Mutation trials on an antibody Fv against the VdtX carrier domain

The target was the carrier domain of the highly reducing polyketide synthase VdtX from Byssochlamys spectabilis.

Target sequence: PSATQFVSLEIARWVFDLLMKPVDDDSEIDLSRSLVDVGLDSLAAVEMRSWLKSSLGLDISVLEIMASPSLAAMGEHVIREL

Starting Fv, with its heavy chain (HC) and light chain (LC) each numbered sequentially: VH: QVQLVQSGAEVKKPGASVKVSCKASGYTFTSYSIEWVRQAPRQGLEWMGEILPILDFTRLNQKFKDRVTMTRDTSTSTVYMELSSLRSEDTAVYYCARGTLRRVADYWGQGTLVTVSS VL: DIVMTQTPLSLSVTPGQPASISCRSSQSLELLRLRIRLYWYLHKPGQPPQLLIYEVSNRFSGVPDRFSGSGSGTDFTLKISRVEAEDVGVYYCMQGFQIPRTFGGGTKVEIK

The two are predicted to dock like this:
């Protein structure tokens, strides 16, 4: 997998785990969906900000997380900040 | 089957460096992280850091920051941990272990004994 | 760094009897709805550490159901309902809440 695809999938799995909607297979994950469309709310975005900081040392704002047009775009954003 | 196979035991003098390898098989190497944990004689486990091979991204325990380098070779599915300026207290068994960004060190290598003595 | 304190340091257990190991963290491992990143490992003589319990209470693949984990906040427990000979080794808790990841000091379990 590409680096962007890797990050996008990890973010997606994190969201699905947090929302109690775990997935068994990467093929079930549509990276073109927005974080809001998969169910991420402002509280979950705060939690994701904390997770990205602890996991990758990145401080991406809640606004930037909520505004991301897709899981793929979020992955691209993360890669840019590394 | 997931396997992590480490390089063999090493004996080093103080001030030298050691480079331990960890070869992964049985899974997609670039989809997981590798962590390094050591255990000195009669002591507990100590986390040294982690590398995420797909990104060549590392997070290190600050205790070792200036002395540890972690690298990878994706073509051989191998990670390396190099510890420099060795001291006698660095005598330990060094383990690699597989994890993810969501954090589980699930499968471990067999360990590599590094002995630092005059 | 988060300090993980395990008690007791050692246990000598009659085969078939229960064992209980405590792990206390120097700060809460909880953040909002996030899963609590508290793990248990068994380090048997001559073998690498093996994962037993992840995220407080979930048994890893292949781990017998006589092992169970519980806890929240700063206090966590590993229980073995009936200790068997193959359970001998040193048990470690570990927090994955922040870097550096830290382990408890270990609890040696022996058969008497």
């Amino acid at each position: 997998p590409s680096a962007t695809q890797f990050v996008s999938l990890e973010i997606a799995r994190w969201v699905f785990d947090l929302l109690m909607k775990p997935v068994d297979d990467d093929s079930e994950i549509d990276l073109s969906r927005s974080l809001v469309d998969v169910g991420l709310d402002s509280l979950a975005a705060v939690e994701m900000r904390s997770w990205l900081k602890s996991s990758l040392g990145l401080d991406i704002s809640v606004l930037e997380i909520m505004a991301s047009p897709s899981l793929a775009a979020m992955g691209e954003h993360v890669i840019r900040e590394l | 089957q997931v396997q992590l196979v480490q390089s063999g035991a090493e004996v080093k003098k103080p001030g030298a460096s050691v480079k331990v390898s960890c070869k992964a098989s049985g899974y997609t190497f670039t989809s997981y992280s590798i962590e390094w944990v050591r255990q000195a004689p009669r002591q507990g486990l100590e986390w040294m850091g982690e590398i995420l091979p797909i990104l060549d991204f590392t997070r290190l325990n600050q205790k070792f920051k200036d002395r540890v380098t972690m690298t990878r070779d994706t073509s051989t599915s191998t990670v390396y941990m190099e510890l420099s300026s060795l001291r006698s207290e660095d005598t330990a068994v060094y383990y690699c272990a597989r994890g993810t960004l969501r954090r589980v060190a699930d499968y471990w290598g067999q360990g590599t004994l590094v002995t630092v003595s005059s | 760094d988060i300090v993980m304190t395990q008690t007791p340091l050692s246990l000598s257990v009659t085969p078939g009897q229960p064992a209980s190991i405590s792990c206390r963290s120097s700060q809460s491992l909880e953040l909002l709805r996030l899963r609590i990143r508290l793990y248990w490992y068994l380090h048997k003589p001559g073998q690498p550490p093996q994962l037993l319990i992840y995220e407080v209470s979930n048994r890893f693949s292949g781990v017998p159901d006589r092992f169970s984990g519980s806890g929240s906040g700063t206090d966590f427990t590993l229980k073995i309902s009936r200790v068997e000979a193959e359970d001998v080794g040193v048990y470690y808790c570990m927090q994955g809440f922040q870097i550096p990841r830290t382990f408890g000091g270990g609890t040696k379990v022996e058969i008497k």

All structures and binding outcomes here are computational predictions, and none came from an assay.

Trial 1 made three HC mutations in the starting design, the first parent: I to M at position 54, F to N at 57 and R to T at 59. Predicted binding was far weaker. In the parent, HC I54 lay against target S2, A3 and F6, HC F57 covered target L56 and L82, and HC R59 hydrogen bonded to the backbone of target S54 and S55. The variant could not be placed reliably. Loss of nonpolar packing and of arginine's reach may both have contributed.

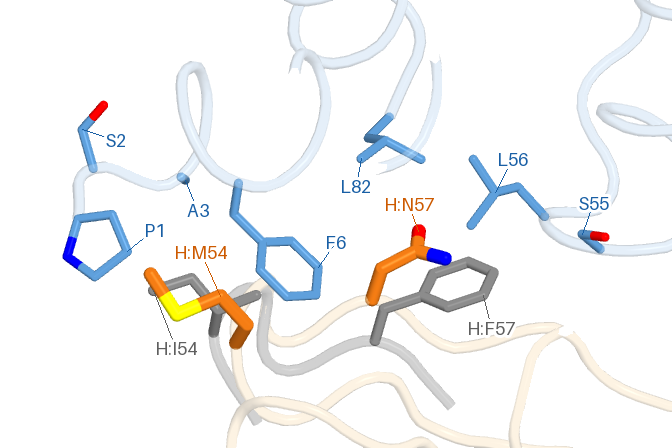
HC I to M at 54 and F to N at 57, with old side chains gray, new ones orange, and target residues, including A3, F6, L56 and L82, blue. These views use one predicted model apiece and draw its polar contacts as dashes; a bond that most other predictions lack is treated as absent in the text.

Trial 2 combined HC Y to V at position 32 with LC L to N at 32 and R to Y at 35. The set was expected to reduce affinity sharply. HC Y32 had only grazed target F6, whereas LC L32 had rested on target L43 and E47, and LC R35 on target D17. Asparagine may be a poor partner for the target leucine, but there was no dependable model of the complex to check this against.

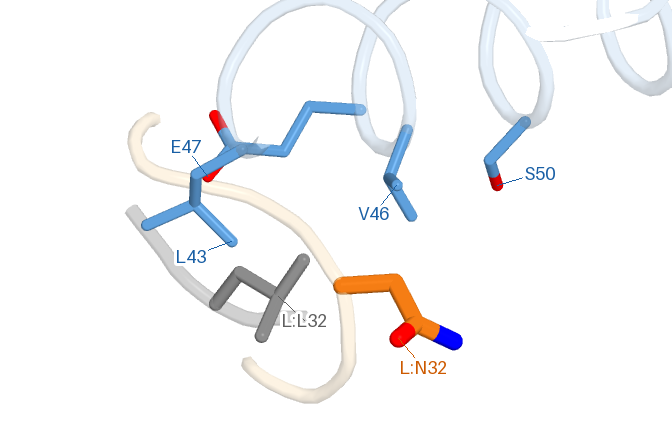
LC L to N at 32, overlaid on the parent's pose near target L43, V46, E47 and S50.

Trial 3 changed HC S to Y at position 31, HC I to F at 54 and LC L to E at 31, and was predicted to weaken binding greatly. HC S31 had brushed target P1 and F6, and LC L31 target S50. The new binding geometry was uncertain. The added rings could have crowded the target's N-terminal end, where HC I54 already fitted.

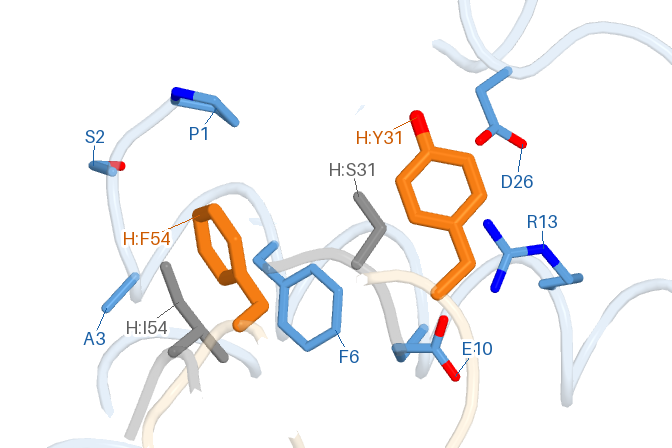
HC I to F at 54 and S to Y at 31, near target P1, S2, A3 and F6.

Trial 4 made one mutation, HC T to R at position 100. It was expected to hurt badly. The threonine had made marginal contact with target E10, and no trustworthy pose emerged for the variant. HC R102 already formed a salt bridge with that glutamate and sat near target R13, so another arginine may have concentrated too much positive charge there.

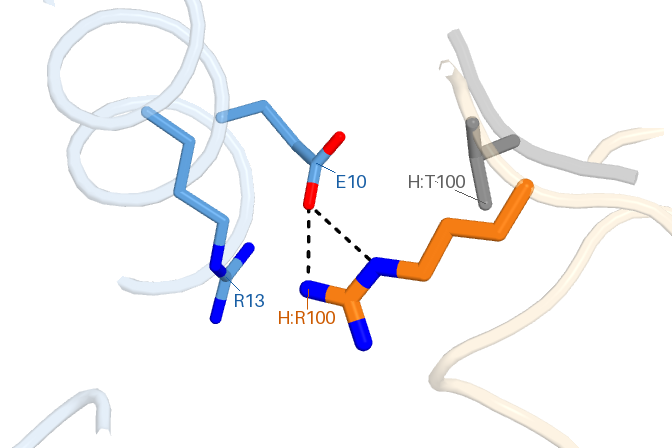
HC T to R at 100, with target E10 and R13.

Trial 5 introduced HC F to V at position 57, HC R to L at 102 and LC F to H at 97. Binding was predicted to diminish greatly. Leucine could not reproduce the salt bridge from HC R102 to target E10, and valine offered less surface to target L56 and L82. LC F97 had only skimmed target S54. With no reliable pose, the first two losses remained plausible causes only.

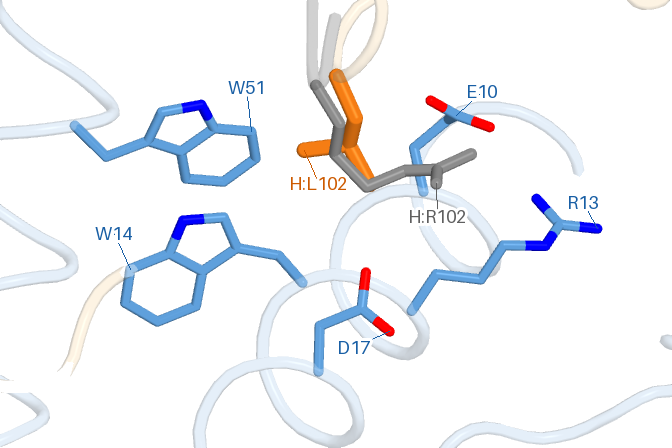
HC R to L at 102, among target E10, R13, W14, D17 and W51.

Trial 6 mutated HC S to D at positions 31 and 33, and HC R to G at 102. Predicted binding fell steeply. Neither serine had much contact with the target, but glycine gave up both the salt bridge and the packing on target R13, W14 and W51. The aspartates might also have repelled the now unpaired target E10, although the modelled complex was too uncertain to show it.

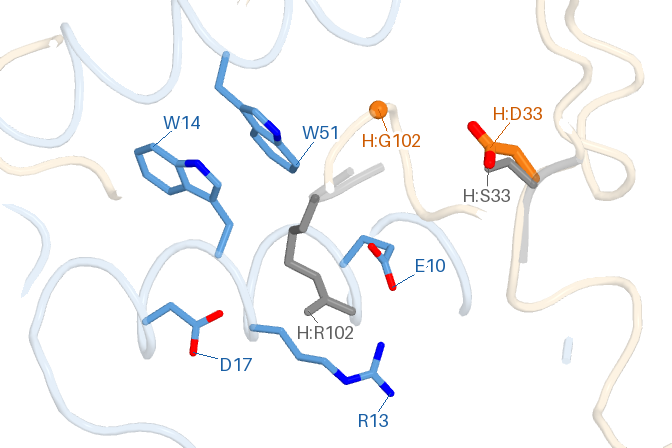
HC R to G at 102 and S to D at 33, overlaid on the parent's pose near target E10, R13, W14 and W51.

Trial 7 took HC I to F at position 54, HC L to F at 55 and LC R to M at 33. These were expected to reduce affinity severely. HC L55 had touched target A3 and L82, and LC R33 had formed salt bridges with target D41 and E47. The variant had no well-defined placement. Methionine cannot pair with those acids, and the rings may have been too bulky, but the effects could not be separated.

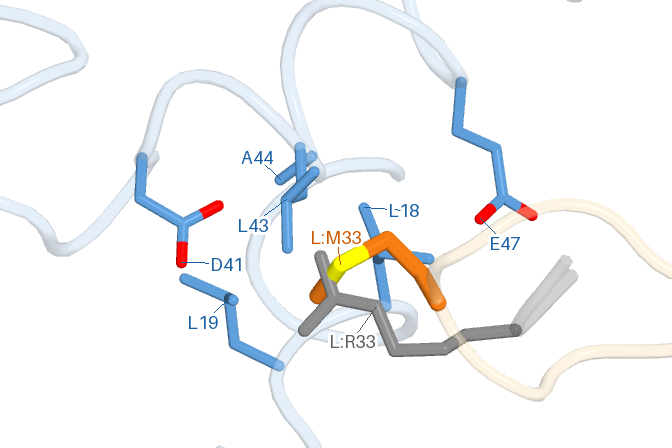
LC R to M at 33, facing target D41, L43, A44 and E47.

Trial 8 tested LC L to A at position 34 alone, and predicted binding was much weaker. The leucine had leaned on target W14 and E47. The alanine variant gave no convincing complex, suggesting that this parent depended on packing that a methyl group could not supply.

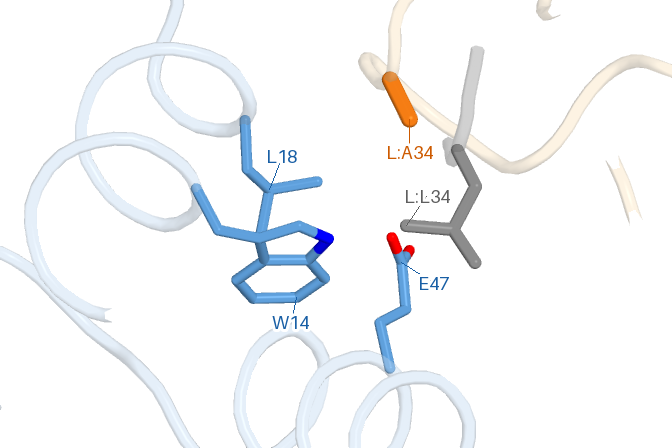
LC L to A at 34, beside target W14, L18 and E47.

Trial 9 joined HC I to V at position 54 and R to Q at 59 with LC R to Y at 35. The combination was expected to hurt considerably. Valine may have loosened the fit around target F6, and glutamine may have fallen short of the backbone of target S54 and S55. The LC contact with target D17 was also at stake. No reliable structure distinguished these possibilities.

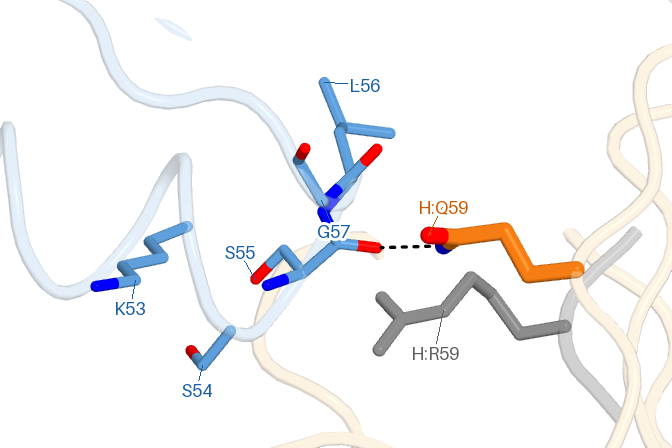
HC R to Q at 59, alongside target K53 through G57.

Trial 10 changed HC T to R at position 100, HC R to N at 102 and LC L to Q at 31. It was predicted to strengthen binding and became the parent. HC R100 took over the salt bridge with target E10, still near target R13, while HC N102 settled against target W51. LC Q31 made no lasting contact. HC L101 gained packing on target W51 and S55 but lost target L56 and its backbone hydrogen bond to W51. HC R59 lost its bond to target S55, and LC L34 reached target L18. Set against trial 4, this suggested that the site suited one arginine across HC 100 and 102 better than two, though the LC mutation may also have mattered.

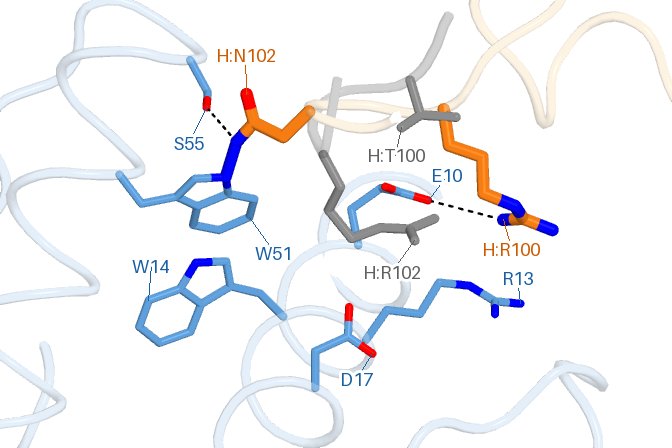
HC R to N at 102 and T to R at 100, with target E10, R13, W14 and W51.

Trial 11 gave the new parent HC R to S at position 59, HC R to Y at 100 and LC R to L at 35. Predicted binding was far weaker. HC R59 had been resting on target S55, and LC R35 had no stable partner. The pose was unresolved, but removing the positive charge paired with target E10 was a likely contributor.

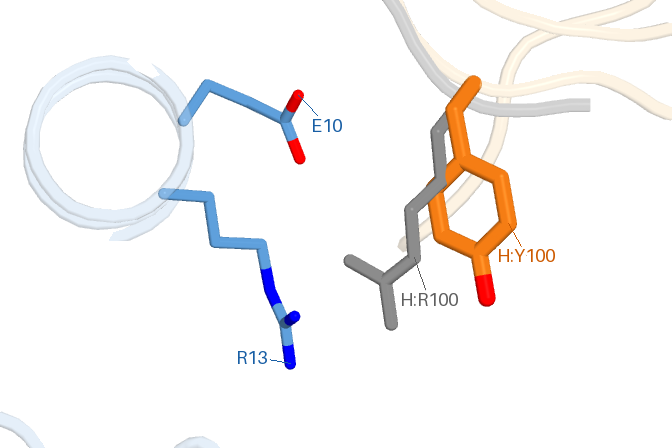
HC R to Y at 100, next to target E10 and R13.

Trial 12 made HC N to I at position 102, with LC L to R at 32 and R to K at 35. This was predicted to diminish binding. HC I102 extended from target W51 onto R13 and W14, LC R32 kept contact with target E47, and LC K35 grazed target D17 and M20. However, HC L101 left target S55, and LC E55 came near the like-charged target D17. Those costs may have outweighed the added packing.

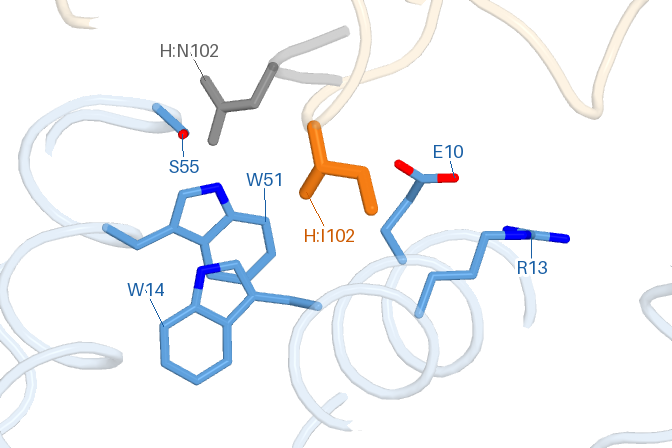
HC N to I at 102, near target R13, W14, W51 and S55.

Trial 13 reverted HC N to R at position 102, which was expected to reduce affinity. The arginine traded packing on target W51 for W14 and formed a salt bridge with target D17, while HC L101 again lost target S55. The new ion pair apparently did not repay those losses. This isolated a preference for asparagine over arginine when HC R100 was present.

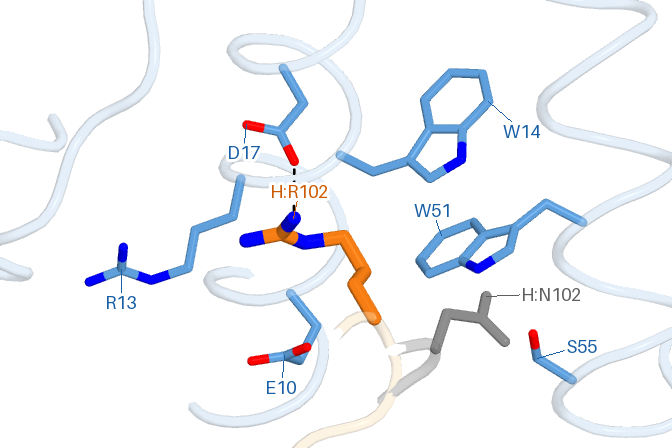
HC N to R at 102, with target W14, D17, W51 and S55.

Trial 14 made HC S to W at position 31, F to S at 57 and N to E at 102. Predicted binding was weaker. HC W31 lay across target P1, F6 and L9, and HC E102 hydrogen bonded to target W51. HC S57, however, scarcely reached target L56, and contacts were lost from HC I54, L55 and L101 to target S2, F6 and W51, respectively. The gains seemed to come at the expense of existing packing.

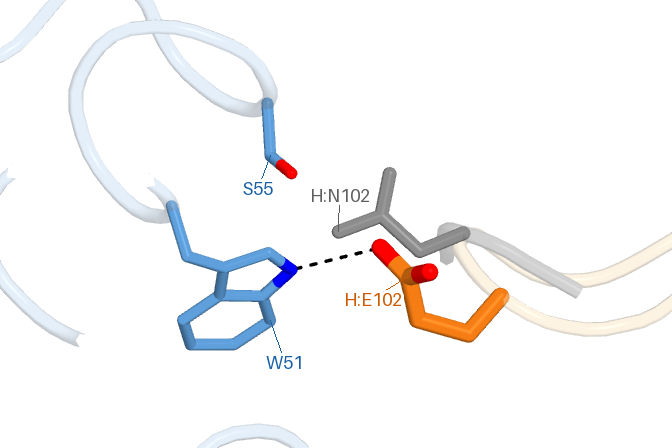
HC N to E at 102, beside target W51 and S55.

Trial 15 changed HC L to M at position 52. Predicted binding was essentially unchanged, and the parent was kept. Methionine retained target F6 and also reached target L56. HC L101 gained a backbone hydrogen bond to target E10, but LC E55 approached target D17. These effects may have cancelled.

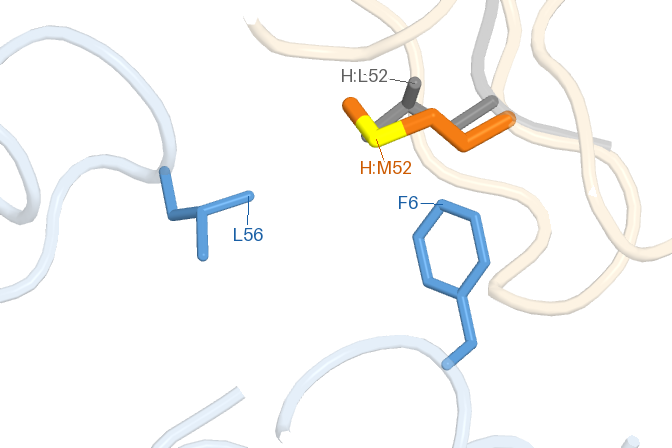
HC L to M at 52, with target F6 and L56.

Trial 16 mutated HC L to N at position 101 and was predicted to weaken binding drastically. The leucine had nestled against target E10, W51 and S55, and the variant could not be positioned with confidence. Asparagine is similar in size but polar, so this site probably needed a hydrophobic side chain.

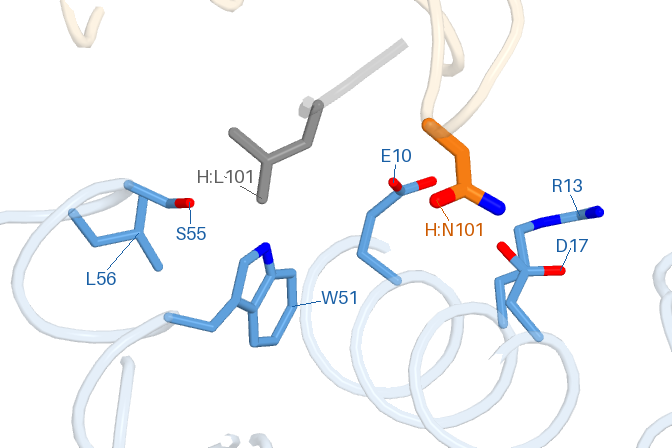
HC L to N at 101, overlaid on the parent's pose near target E10, W51, S55 and L56.

Trial 17 made HC G to S at position 99. It was expected to enhance affinity and was carried forward. Neither residue contacted the target consistently, so the contacts did not explain the gain. Serine allows fewer backbone conformations than glycine and may have steadied the loop carrying HC R100, L101 and N102.

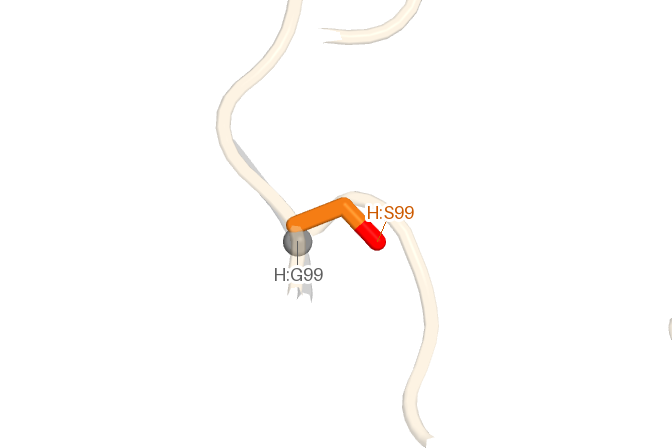
HC G to S at 99, with no target residue close enough to be drawn.

Trial 18 combined HC S to K at position 33, HC L to I at 52 and LC L to A at 34. The set was predicted to boost binding and was kept. HC K33, like the serine, had no steady target partner, and HC I52 stayed on target F6. LC A34 gave up packing on target W14, D17 and L18, leaving only faint contact with L18 and E47. Meanwhile, the LC L32 backbone hydrogen bonded to target E47, LC R33 met target L43, and HC R59 exchanged packing on target S55 for a bond to the target S54 backbone. The same alanine had been very costly in trial 8, so its effect apparently depended on the surrounding sequence. No single mutation could be credited.

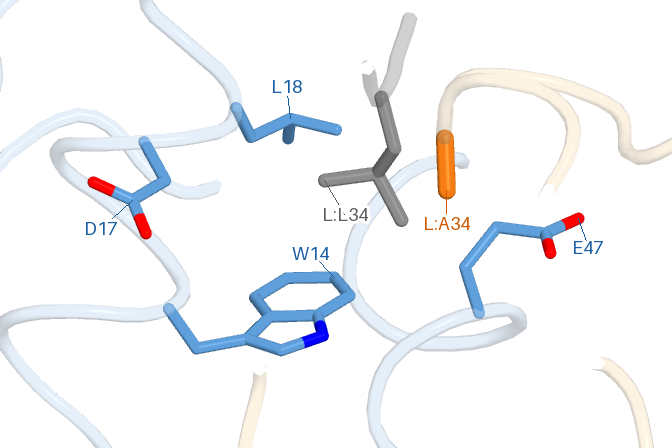
LC L to A at 34, near target W14, D17, L18 and E47.

The trial 18 design was the best overall, with predicted binding far stronger than at the start and a confidently modelled interface. It carried HC K33, I52, S99, R100 and N102, and LC Q31 and A34.

Final sequence: VH: QVQLVQSGAEVKKPGASVKVSCKASGYTFTSYKIEWVRQAPRQGLEWMGEIIPILDFTRLNQKFKDRVTMTRDTSTSTVYMELSSLRSEDTAVYYCARSRLNRVADYWGQGTLVTVSS VL: DIVMTQTPLSLSVTPGQPASISCRSSQSLEQLRARIRLYWYLHKPGQPPQLLIYEVSNRFSGVPDRFSGSGSGTDFTLKISRVEAEDVGVYYCMQGFQIPRTFGGGTKVEIK

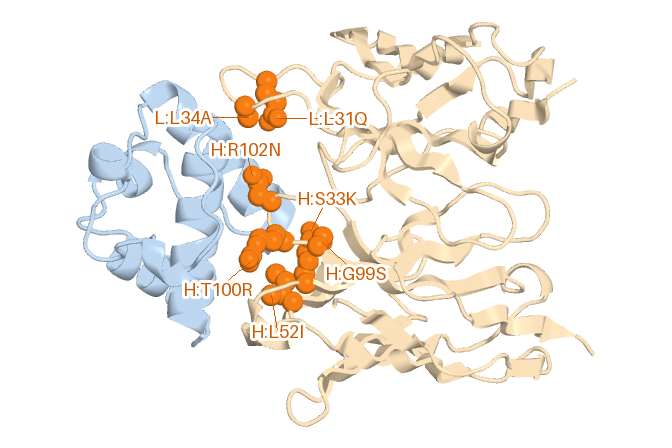
The final complex, with the target pale blue, the binder pale orange and side chains that differ from the start as orange spheres.

The predictions favored nonpolar cover for target A3, F6, V7, L56 and L82, supplied by aliphatic residues at HC 52, 54 and 55 and phenylalanine at HC 57. Around target E10 and W51, they favored arginine at HC 100 for the salt bridge, leucine at HC 101 for packing, and a compact, neutral asparagine at HC 102, which in the final model hydrogen bonded to W51. Serine was preferred to glycine at HC 99. Arginines supplied further polar contacts: HC R59 to the backbone of target K53 and S54, HC R103 and LC R35 to target D17, and LC R33 to target D41, next to LC L32 on target E47.

The predictions argued against asparagine at HC 101 and against arginines at both HC 100 and 102. Less certainly, because the mutations came in groups, they disfavored shrinking HC F57, putting a ring at HC 54, or replacing HC R59 or LC R33. Extra contacts did not improve predicted binding by themselves, and mutations that were costly alone could still belong to a favored combination.